The target was an EthD domain-containing protein from Mycosphaerellales, possibly a single domain of it. Its binding site was mostly helical, with a hydrophobic patch bordered by charged residues.

Target sequence: MVYQFMVFAPRKAGITHEYFKQRYERHMQMIEGLCKGAEPLSHTRFYPIHDSNTDKPVLLAGEPGENDYSTIVLMEFQDEAAFQRFYQSLLTEEANDKILADEAGFWERKGMKAFAVESCKTWGS

Starting binder, a 114-residue nanobody: QVQLVESGGGLVQAGGSLRLSCAASGSIRYFAKMGWYRQAPGKQRELVAAIYWEFFKIYADSVKGRFTLSRDNAKNTVYLQMNSLKPEDTAVYYCNVRYENKYWGQGTQVTVSS

Predicted complex (target, then binder):
């Protein structure tokens, strides 16, 4: 079965949601170039819709939190070994330096959560 | 503006255990990388163990199964539990953390006698 890994992250303080999204999409172009041969099956960024006046997520339910997420990421891998190879491919000194320096400009680690998950479907292919 | 305080080194007999600690002070929290390197006399510094992105742990092959890395976010501290120590583990151990910049500890001596 596929190995599924999710990340929930707020944006860095002092930037807009749109800037965060633009930076993350550019960041993914860098990742794609660095991880040749170790790519996940998929890497999907879900960006909660934000109110243009307040720059806060539009909640369909619930109350605003202290660490509202600017992204929810789902990654899919053939298996856990593929997950390990992907992250290992990003740990060369040069690659990792570039990745971590770029993340510091938009990614907030306080309040980030990451899970391995199981998925169950009712409808879909 | 980050200061690293390492502790827990010392002299231990082969087969013994030590626990290294590295506490980070200053304004930076939630480092993207925290870990340990070591350097034996006449050898190059090598990675021992690190945690990247809060979740991805790497261990040198020579220490897998014997060393365990952990972090305590409340104390901004990373730990290295070293079990089943061997004379080959004798080295100065350096804490390393990274946010935007890289920061290094002063080193703590670990000596494993036979």
């Amino acid at each position: 079965m596929v190995y599924q890994f999710m990340v929930f992250a707020p944006r860095k303080a002092g930037i807009t949601h749109e800037y965060f999204k633009q930076r993350y999409e550019r960041h993914m172009q860098m990742i794609e170039g660095l991880c040749k041969g170790a790519e996940p099956l998929s890497h999907t960024r879900f960006y909660p819709i934000h109110d243009s006046n307040t720059d806060k997520p539009v909640l369909l339910a619930g109350e605003p939190g202290e660490n509202d997420y600017s992204t929810i990421v789902l990654m899919e891998f053939q298996d856990e070994a593929a997950f390990q190879r992907f992250y290992q491919s990003l740990l060369t000194e040069e690659a990792n330096d570039k990745i971590l320096a770029d993340e510091a400009g938009f990614w907030e680690r306080k309040g980030m959560k990451a899970f391995a998950v199981e998925s169950c479907k009712t409808w879909g292919s | 503006q980050v200061q690293l305080v390492e502790s827990g080194g010392g002299l231990v007999q082969a087969g013994g255990s030590l626990r290294l600690s590295c506490a980070a002070s200053g304004s930076i929290r939630y480092f993207a990388k925290m870990g340990w390197y070591r350097q034996a006399p006449g050898k190059q510094r090598e990675l021992v163990a690190a945690i990247y992105w809060e979740f991805f742990k790497i261990y040198a092959d020579s220490v897998k199964g014997r060393f365990t890395l952990s972090r305590d976010n409340a104390k901004n501290t990373v730990y290295l539990q070293m079990n089943s120590l061997k004379p080959e583990d004798t080295a100065v151990y350096y804490c390393n953390v990274r946010y935007e910049n890289k920061y290094w500890g002063q080193g703590t001596q670990v000596t494993v006698s036979s």

Numbering runs sequentially along each chain, not by an antibody scheme. Initially, the binder's CDR2 loop covered target F83, Y87 and L91, CDR1 lay against target R109 and K110, and CDR3 formed salt bridges with target E93 and D97.

All structures and binding outcomes here were computed predictions, not measurements. Each mutant was built from the best design so far, called the working design, and compared with it.

## Mutant 1: Y30F and Y52M

Binder Y30, in CDR1, had rested on target R109 and K110, and Y52, in CDR2, on target L91 and N96. With both edits in place, the binder was predicted to roughly match the working design, which stayed unchanged.

F30 found no lasting partner, while M52 met target Y87 and L91. The binder shifted, bringing its framework residues Y37 and R45 to target L91 and E93, perhaps offsetting the lost contacts.

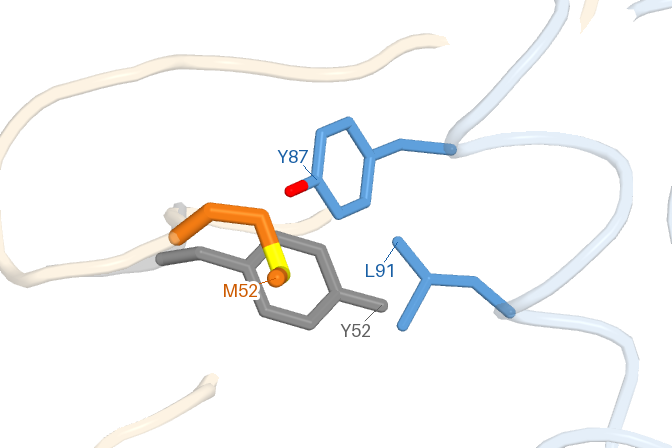
Y52M beside target Y87 and L91, with the old binder overlaid on the new pose (old side chain gray, new orange, target blue). Here and below, any dashes link polar atoms that lie close in one sampled model; the description keeps to bonds found in a majority of the models.

## Mutant 2: Y30D

This edit put an acid in place of the ring lying against target R109 and K110. In terms of predicted binding, it was an improvement, and the mutant became the working design.

D30 formed a salt bridge with target K110, and binder W53 gained contact with target W107. The charge pairing plausibly outweighed repulsion from nearby target E108.

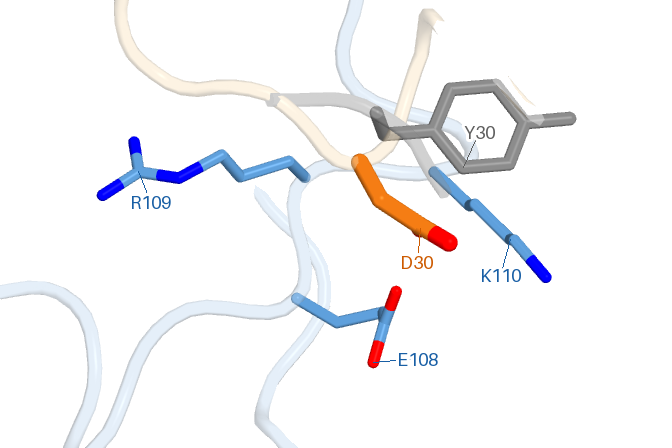
Y30D beside target E108, R109 and K110.

## Mutant 3: S27Y, E54A and F56L

Binder S27 and E54 had grazed target K110 and M112, respectively, while F56 in CDR2 lay against target Q84, Y87, Q88 and L91. Introduced into the working design, the edits produced a loss in predicted binding and were dropped.

The binder moved, Y27 and A54 had no stable contacts, and L56 touched only target Y87. Losing the broad ring may have mattered, but its effect was not isolated.

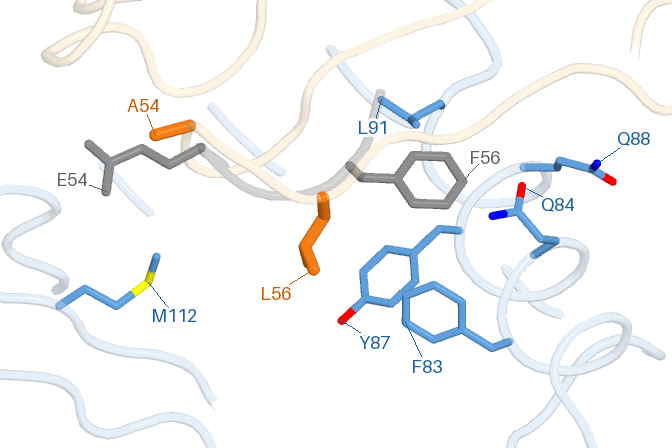
F56L and E54A with target F83, Q84, Y87, Q88, L91 and M112.

## Mutant 4: R98K and E100K

In CDR3, R98 had paired with target D97 and leaned on target L100, while binder E100 brushed target K12. The edits seemed to diminish modelled affinity and were not kept.

K98 preserved both of the arginine's contacts, whereas K100 had no steady partner. Reversing a charge near target K12 may have been unfavorable, although the contacts offered no clear explanation.

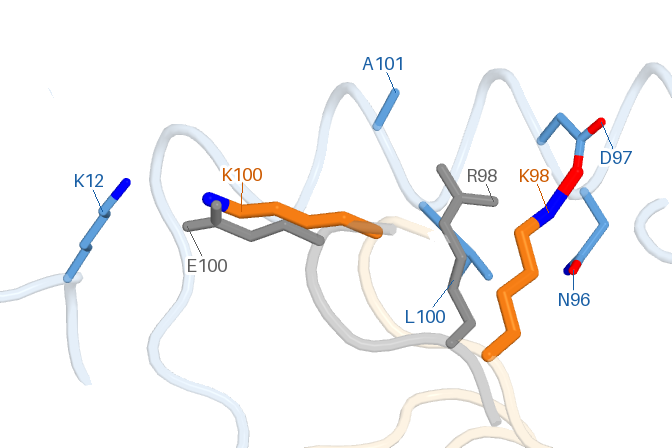
R98K and E100K with target K12, D97 and L100.

## Mutant 5: R98Y

Here the arginine paired with target D97 gave way to an uncharged ring. The prediction was that this probably impaired binding severely, so R98 stayed.

Y98 still touched target L100 and hydrogen-bonded to the backbone of target A101, but the salt bridge vanished, along with some CDR1 packing. This suggested that target D97 needed a positive partner.

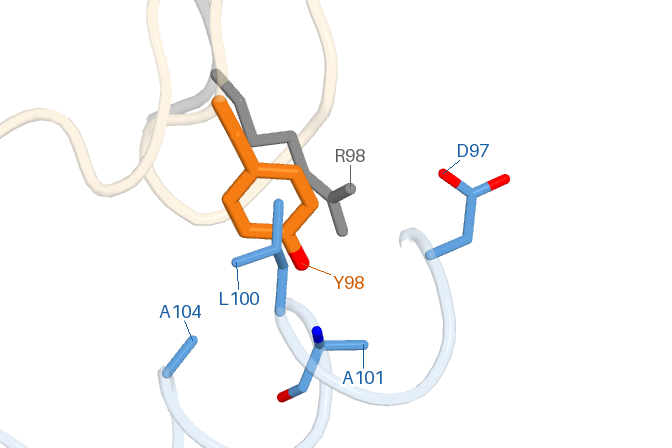
R98Y with target D97, L100, A101 and A104.

## Mutant 6: F31Q and I58L

F31 in CDR1 had only skimmed target R109, and I58 in CDR2 sat on target L91. Computed binding after the edits was far worse than that of the working design, and both were discarded.

Q31 lightly touched target R109 through G111, and L58 reached target Q88 and L91. Binder W53 and F55 lost target L90 and F83, respectively, so disturbed hydrophobic packing may have contributed.

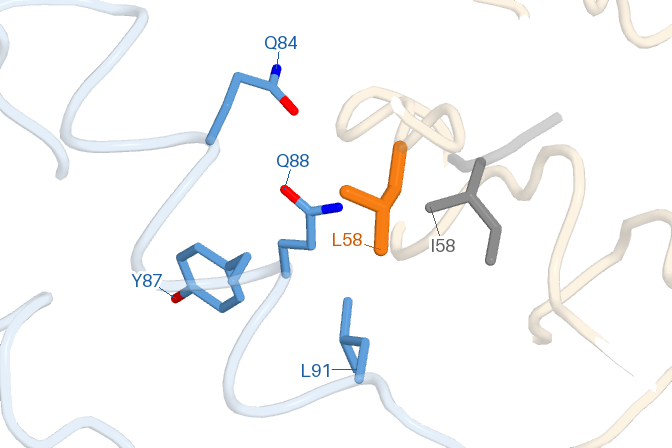
I58L with target Q84, Y87, Q88 and L91.

## Mutant 7: R29A and Y52F

R29 in CDR1 had contacted target K110 and hydrogen-bonded to the backbone of target M112, while binder Y52 touched target L91 and N96. With these edits in place, the binder was predicted to underperform the working design, which was retained.

F52 kept the tyrosine's contacts, but A29 engaged nothing consistently, and binder F55 left target F83. The missing hydrogen bond was one possible cost.

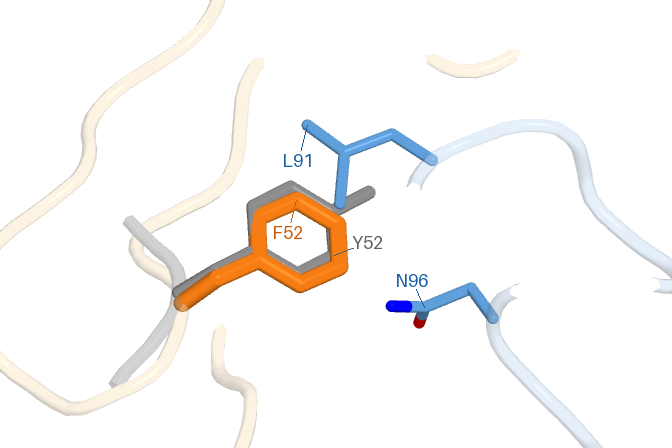
Y52F beside target L91 and N96.

## Mutant 8: S27E, R29Q and F56L

Binder S27 had grazed target K110, R29 had engaged target K110 and M112, and F56 had covered the helix around target Y87. In terms of predicted binding, the edits were neither a gain nor a loss, and none was carried forward.

E27 and Q29 lacked steady partners, while L56 met target F5, F83 and Y87 in a shifted pose. New contacts from binder K33, Y37 and R45 may have compensated, so R29 was apparently dispensable in this setting.

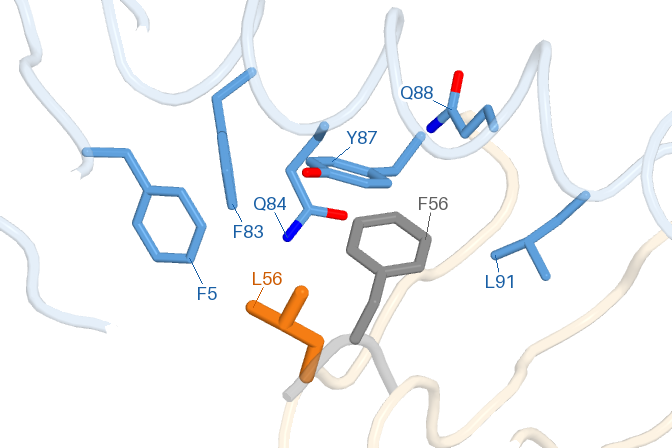
F56L among target F5, F83, Q84, Y87, Q88 and L91.

## Mutant 9: Y52T

A small threonine replaced the ring lying on target L91 and N96. Introduced into the working design, it produced no net change in computed binding and was not adopted.

T52 kept target L91. The binder again shifted to engage its Y37 and R45, which may explain why it could do without the ring.

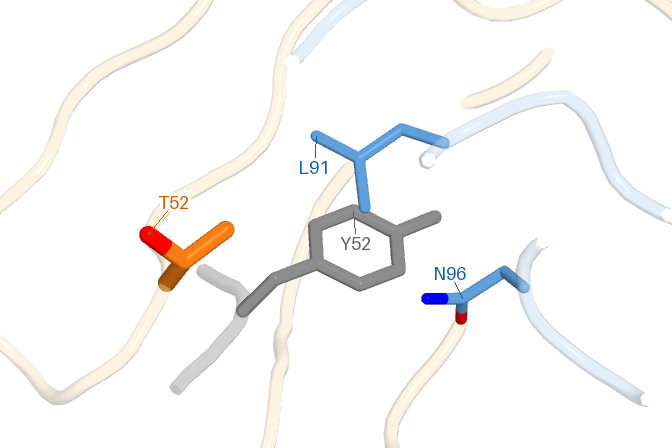
Y52T beside target L91 and N96.

## Mutant 10: D30K and A32Y

In CDR1, D30 had paired with target K110, and A32 had nestled against target L100 and R109. The edits seemed to diminish predicted affinity greatly and were rejected.

K30 merely brushed target R109. Y32 spread over target L100, E103, A104 and R109 and hydrogen-bonded to the backbone of target W107. These extra contacts apparently could not repay the lost salt bridge, crowding at binder position 32, or both.

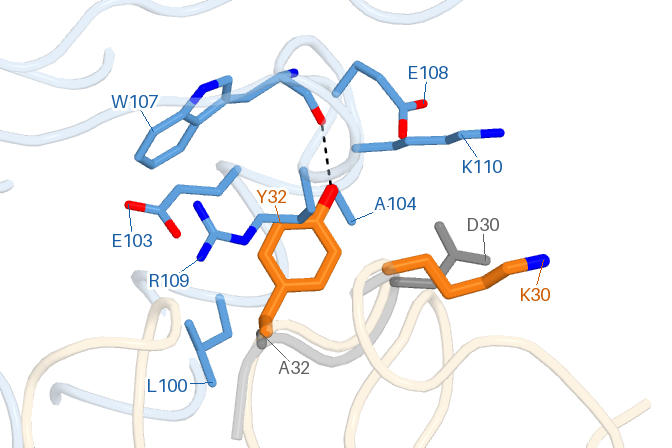
A32Y and D30K with target L100, E103, A104 and W107 through K110.

## Mutant 11: I58V and R98K

Binder I58 had rested on target L91, and R98 had engaged target D97 and L100. By the calculation, the edits probably improved binding, and both entered the working design.

V58 only grazed target Q88 and L91, while K98 kept the arginine's contacts and added a hydrogen bond to target N96. Binder D30 stopped packing against target K110. The new bond may have helped, but R98K had also been part of a losing pair, and neither edit was tested alone.

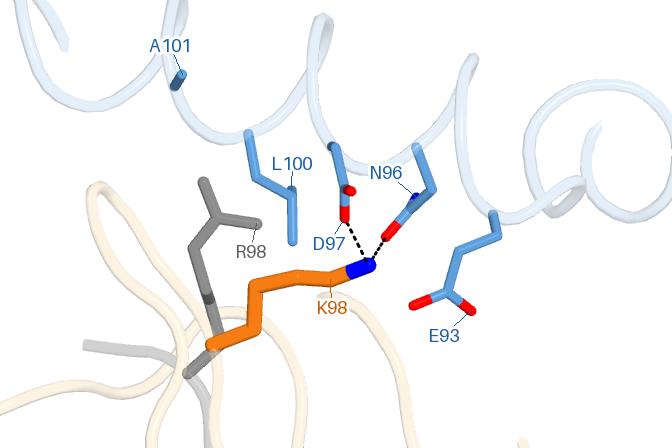
R98K with target E93, N96, D97, L100 and A101.

## Mutant 12: W53L, E54W and K98N

W53 in CDR2 had touched target Y87, L90, L91 and L100 and hydrogen-bonded to target E103. Binder E54 had skimmed target M112, and K98 had held target N96, D97 and L100. Predicted binding after the edits was far worse than that of the working design, so they were dropped.

No reliable pose emerged, leaving the new contacts unknown. Removing a large hydrophobic anchor and a salt bridge together was a plausible cause.

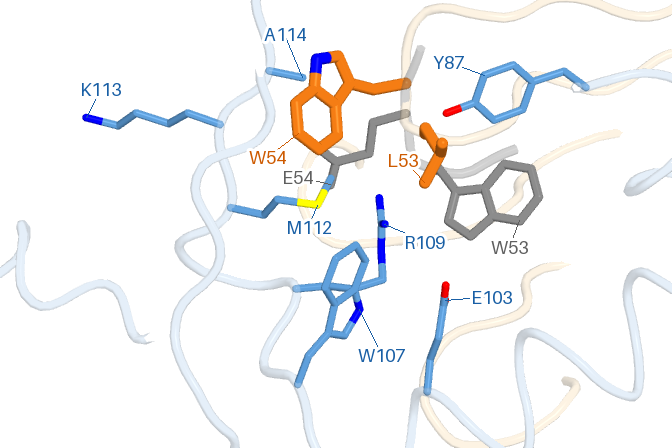
W53L and E54W with target Y87, E103, W107, R109 and M112.

## Mutant 13: W53Y

This edit shrank the aromatic side chain spanning target Y87, L90, L91, L100 and E103. With it in place, the binder was predicted to fall far short of the working design, and W53 stayed.

Y53 retained target L100 and the hydrogen bond to target E103 but lost the rest. Tryptophan's wider hydrophobic surface therefore seemed important.

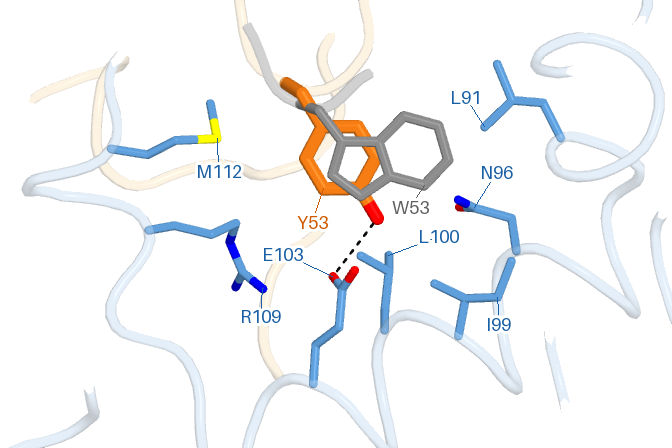
W53Y with target L91, I99, L100 and E103.

## Mutant 14: D30Y and A32V

Binder D30 now sat near the like-charged target E108, while A32 still touched target L100 and R109. In terms of expected binding, the pair was a large step backward and was discarded.

Y30 rested on target K110, V32 kept the alanine's partners, and binder W53 lost target L90. These modest changes did not explain so large a drop.

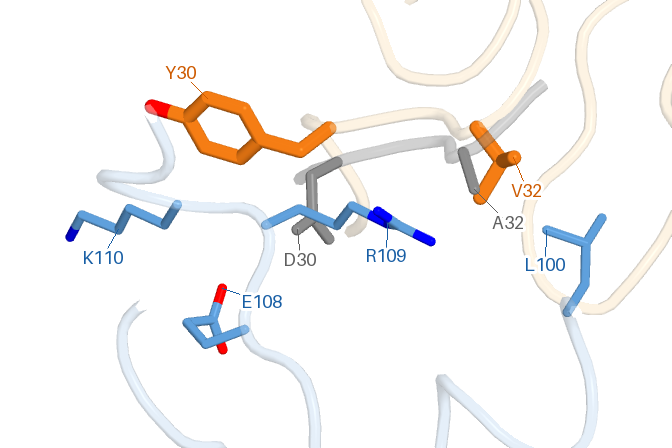
D30Y and A32V with target L100, E108, R109 and K110.

## Mutant 15: D30Y and A32W

Again the edits replaced the acid near target E108 and the alanine against target L100 and R109. Introduced into the working design, they produced a large loss in predicted binding and were not kept.

Y30 met target R109 and K110, and W32 added contacts with target E103 and W107. Bulk at binder position 32 may have fitted poorly, although every enlargement there had also come with the loss of D30.

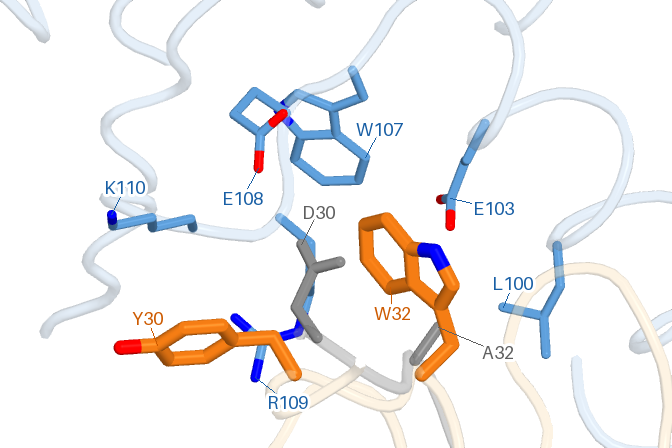
A32W and D30Y with target L100, E103 and W107 through K110.

## Mutant 16: K33L, F56I and Y99G

K33 in CDR1 had grazed target L100, and F56 had covered target F83, Q84, Y87, Q88 and L91. Y99 in CDR3 had touched target E103, A104 and R109 and hydrogen-bonded to the backbone of target W107. The edits seemed to enhance modelled affinity, and all were kept.

L33 brushed target L91 and N96, I56 held target F83 and Y87, and G99 had no stable contact. The binder shifted, its Y37 hydrogen-bonding to the backbone of target L91 and its R45 pairing with target E93. Smaller side chains may have allowed a better fit, since those framework contacts had appeared before without a gain.

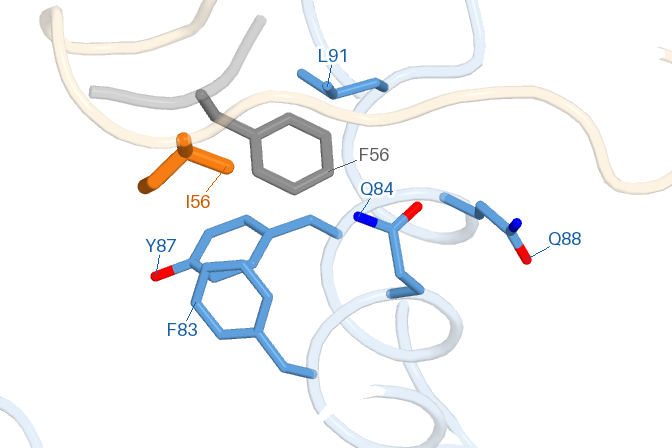
F56I with target F83, Q84, Y87, Q88 and L91.

## The final design

Mutant 16 was the best overall, predicted to bind far better than the start. It carried Y30D, K33L, F56I, I58V, R98K and Y99G, and its interface was modelled with confidence.

Final sequence: QVQLVESGGGLVQAGGSLRLSCAASGSIRDFALMGWYRQAPGKQRELVAAIYWEFIKVYADSVKGRFTLSRDNAKNTVYLQMNSLKPEDTAVYYCNVKGENKYWGQGTQVTVSS

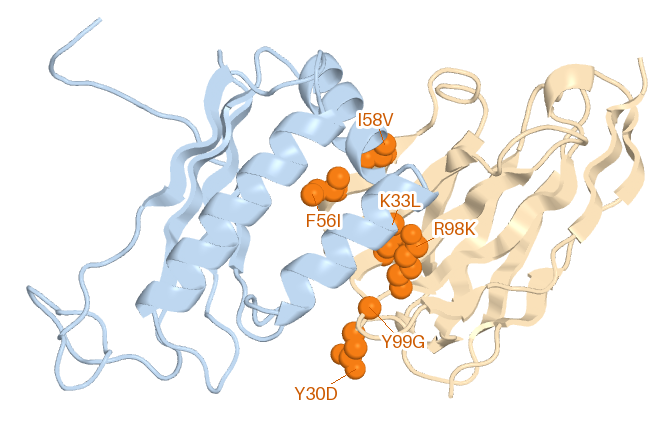
The final complex, with the target pale blue, the binder pale orange and side chains that differ from the start as orange spheres.

The predictions favored a hydrophobic CDR2, with tryptophan at binder position 53, finally against target L100, W107 and R109. Binder Y52, F55, I56 and V58 covered the patch around target F5, F83, Y87 and L91, with smaller side chains tolerated at 52 and, in some combinations, 56.

At the acidic rim they favored positive partners: binder K98 and K102 for target D97, R45 for target E93, and K64 for target E80. Aspartate was preferred to tyrosine at binder position 30, although its salt bridge did not persist.

The predictions argued against shrinking binder W53, removing the positive charge at 98 and, less certainly, enlarging A32, even when the larger side chain touched more of the target.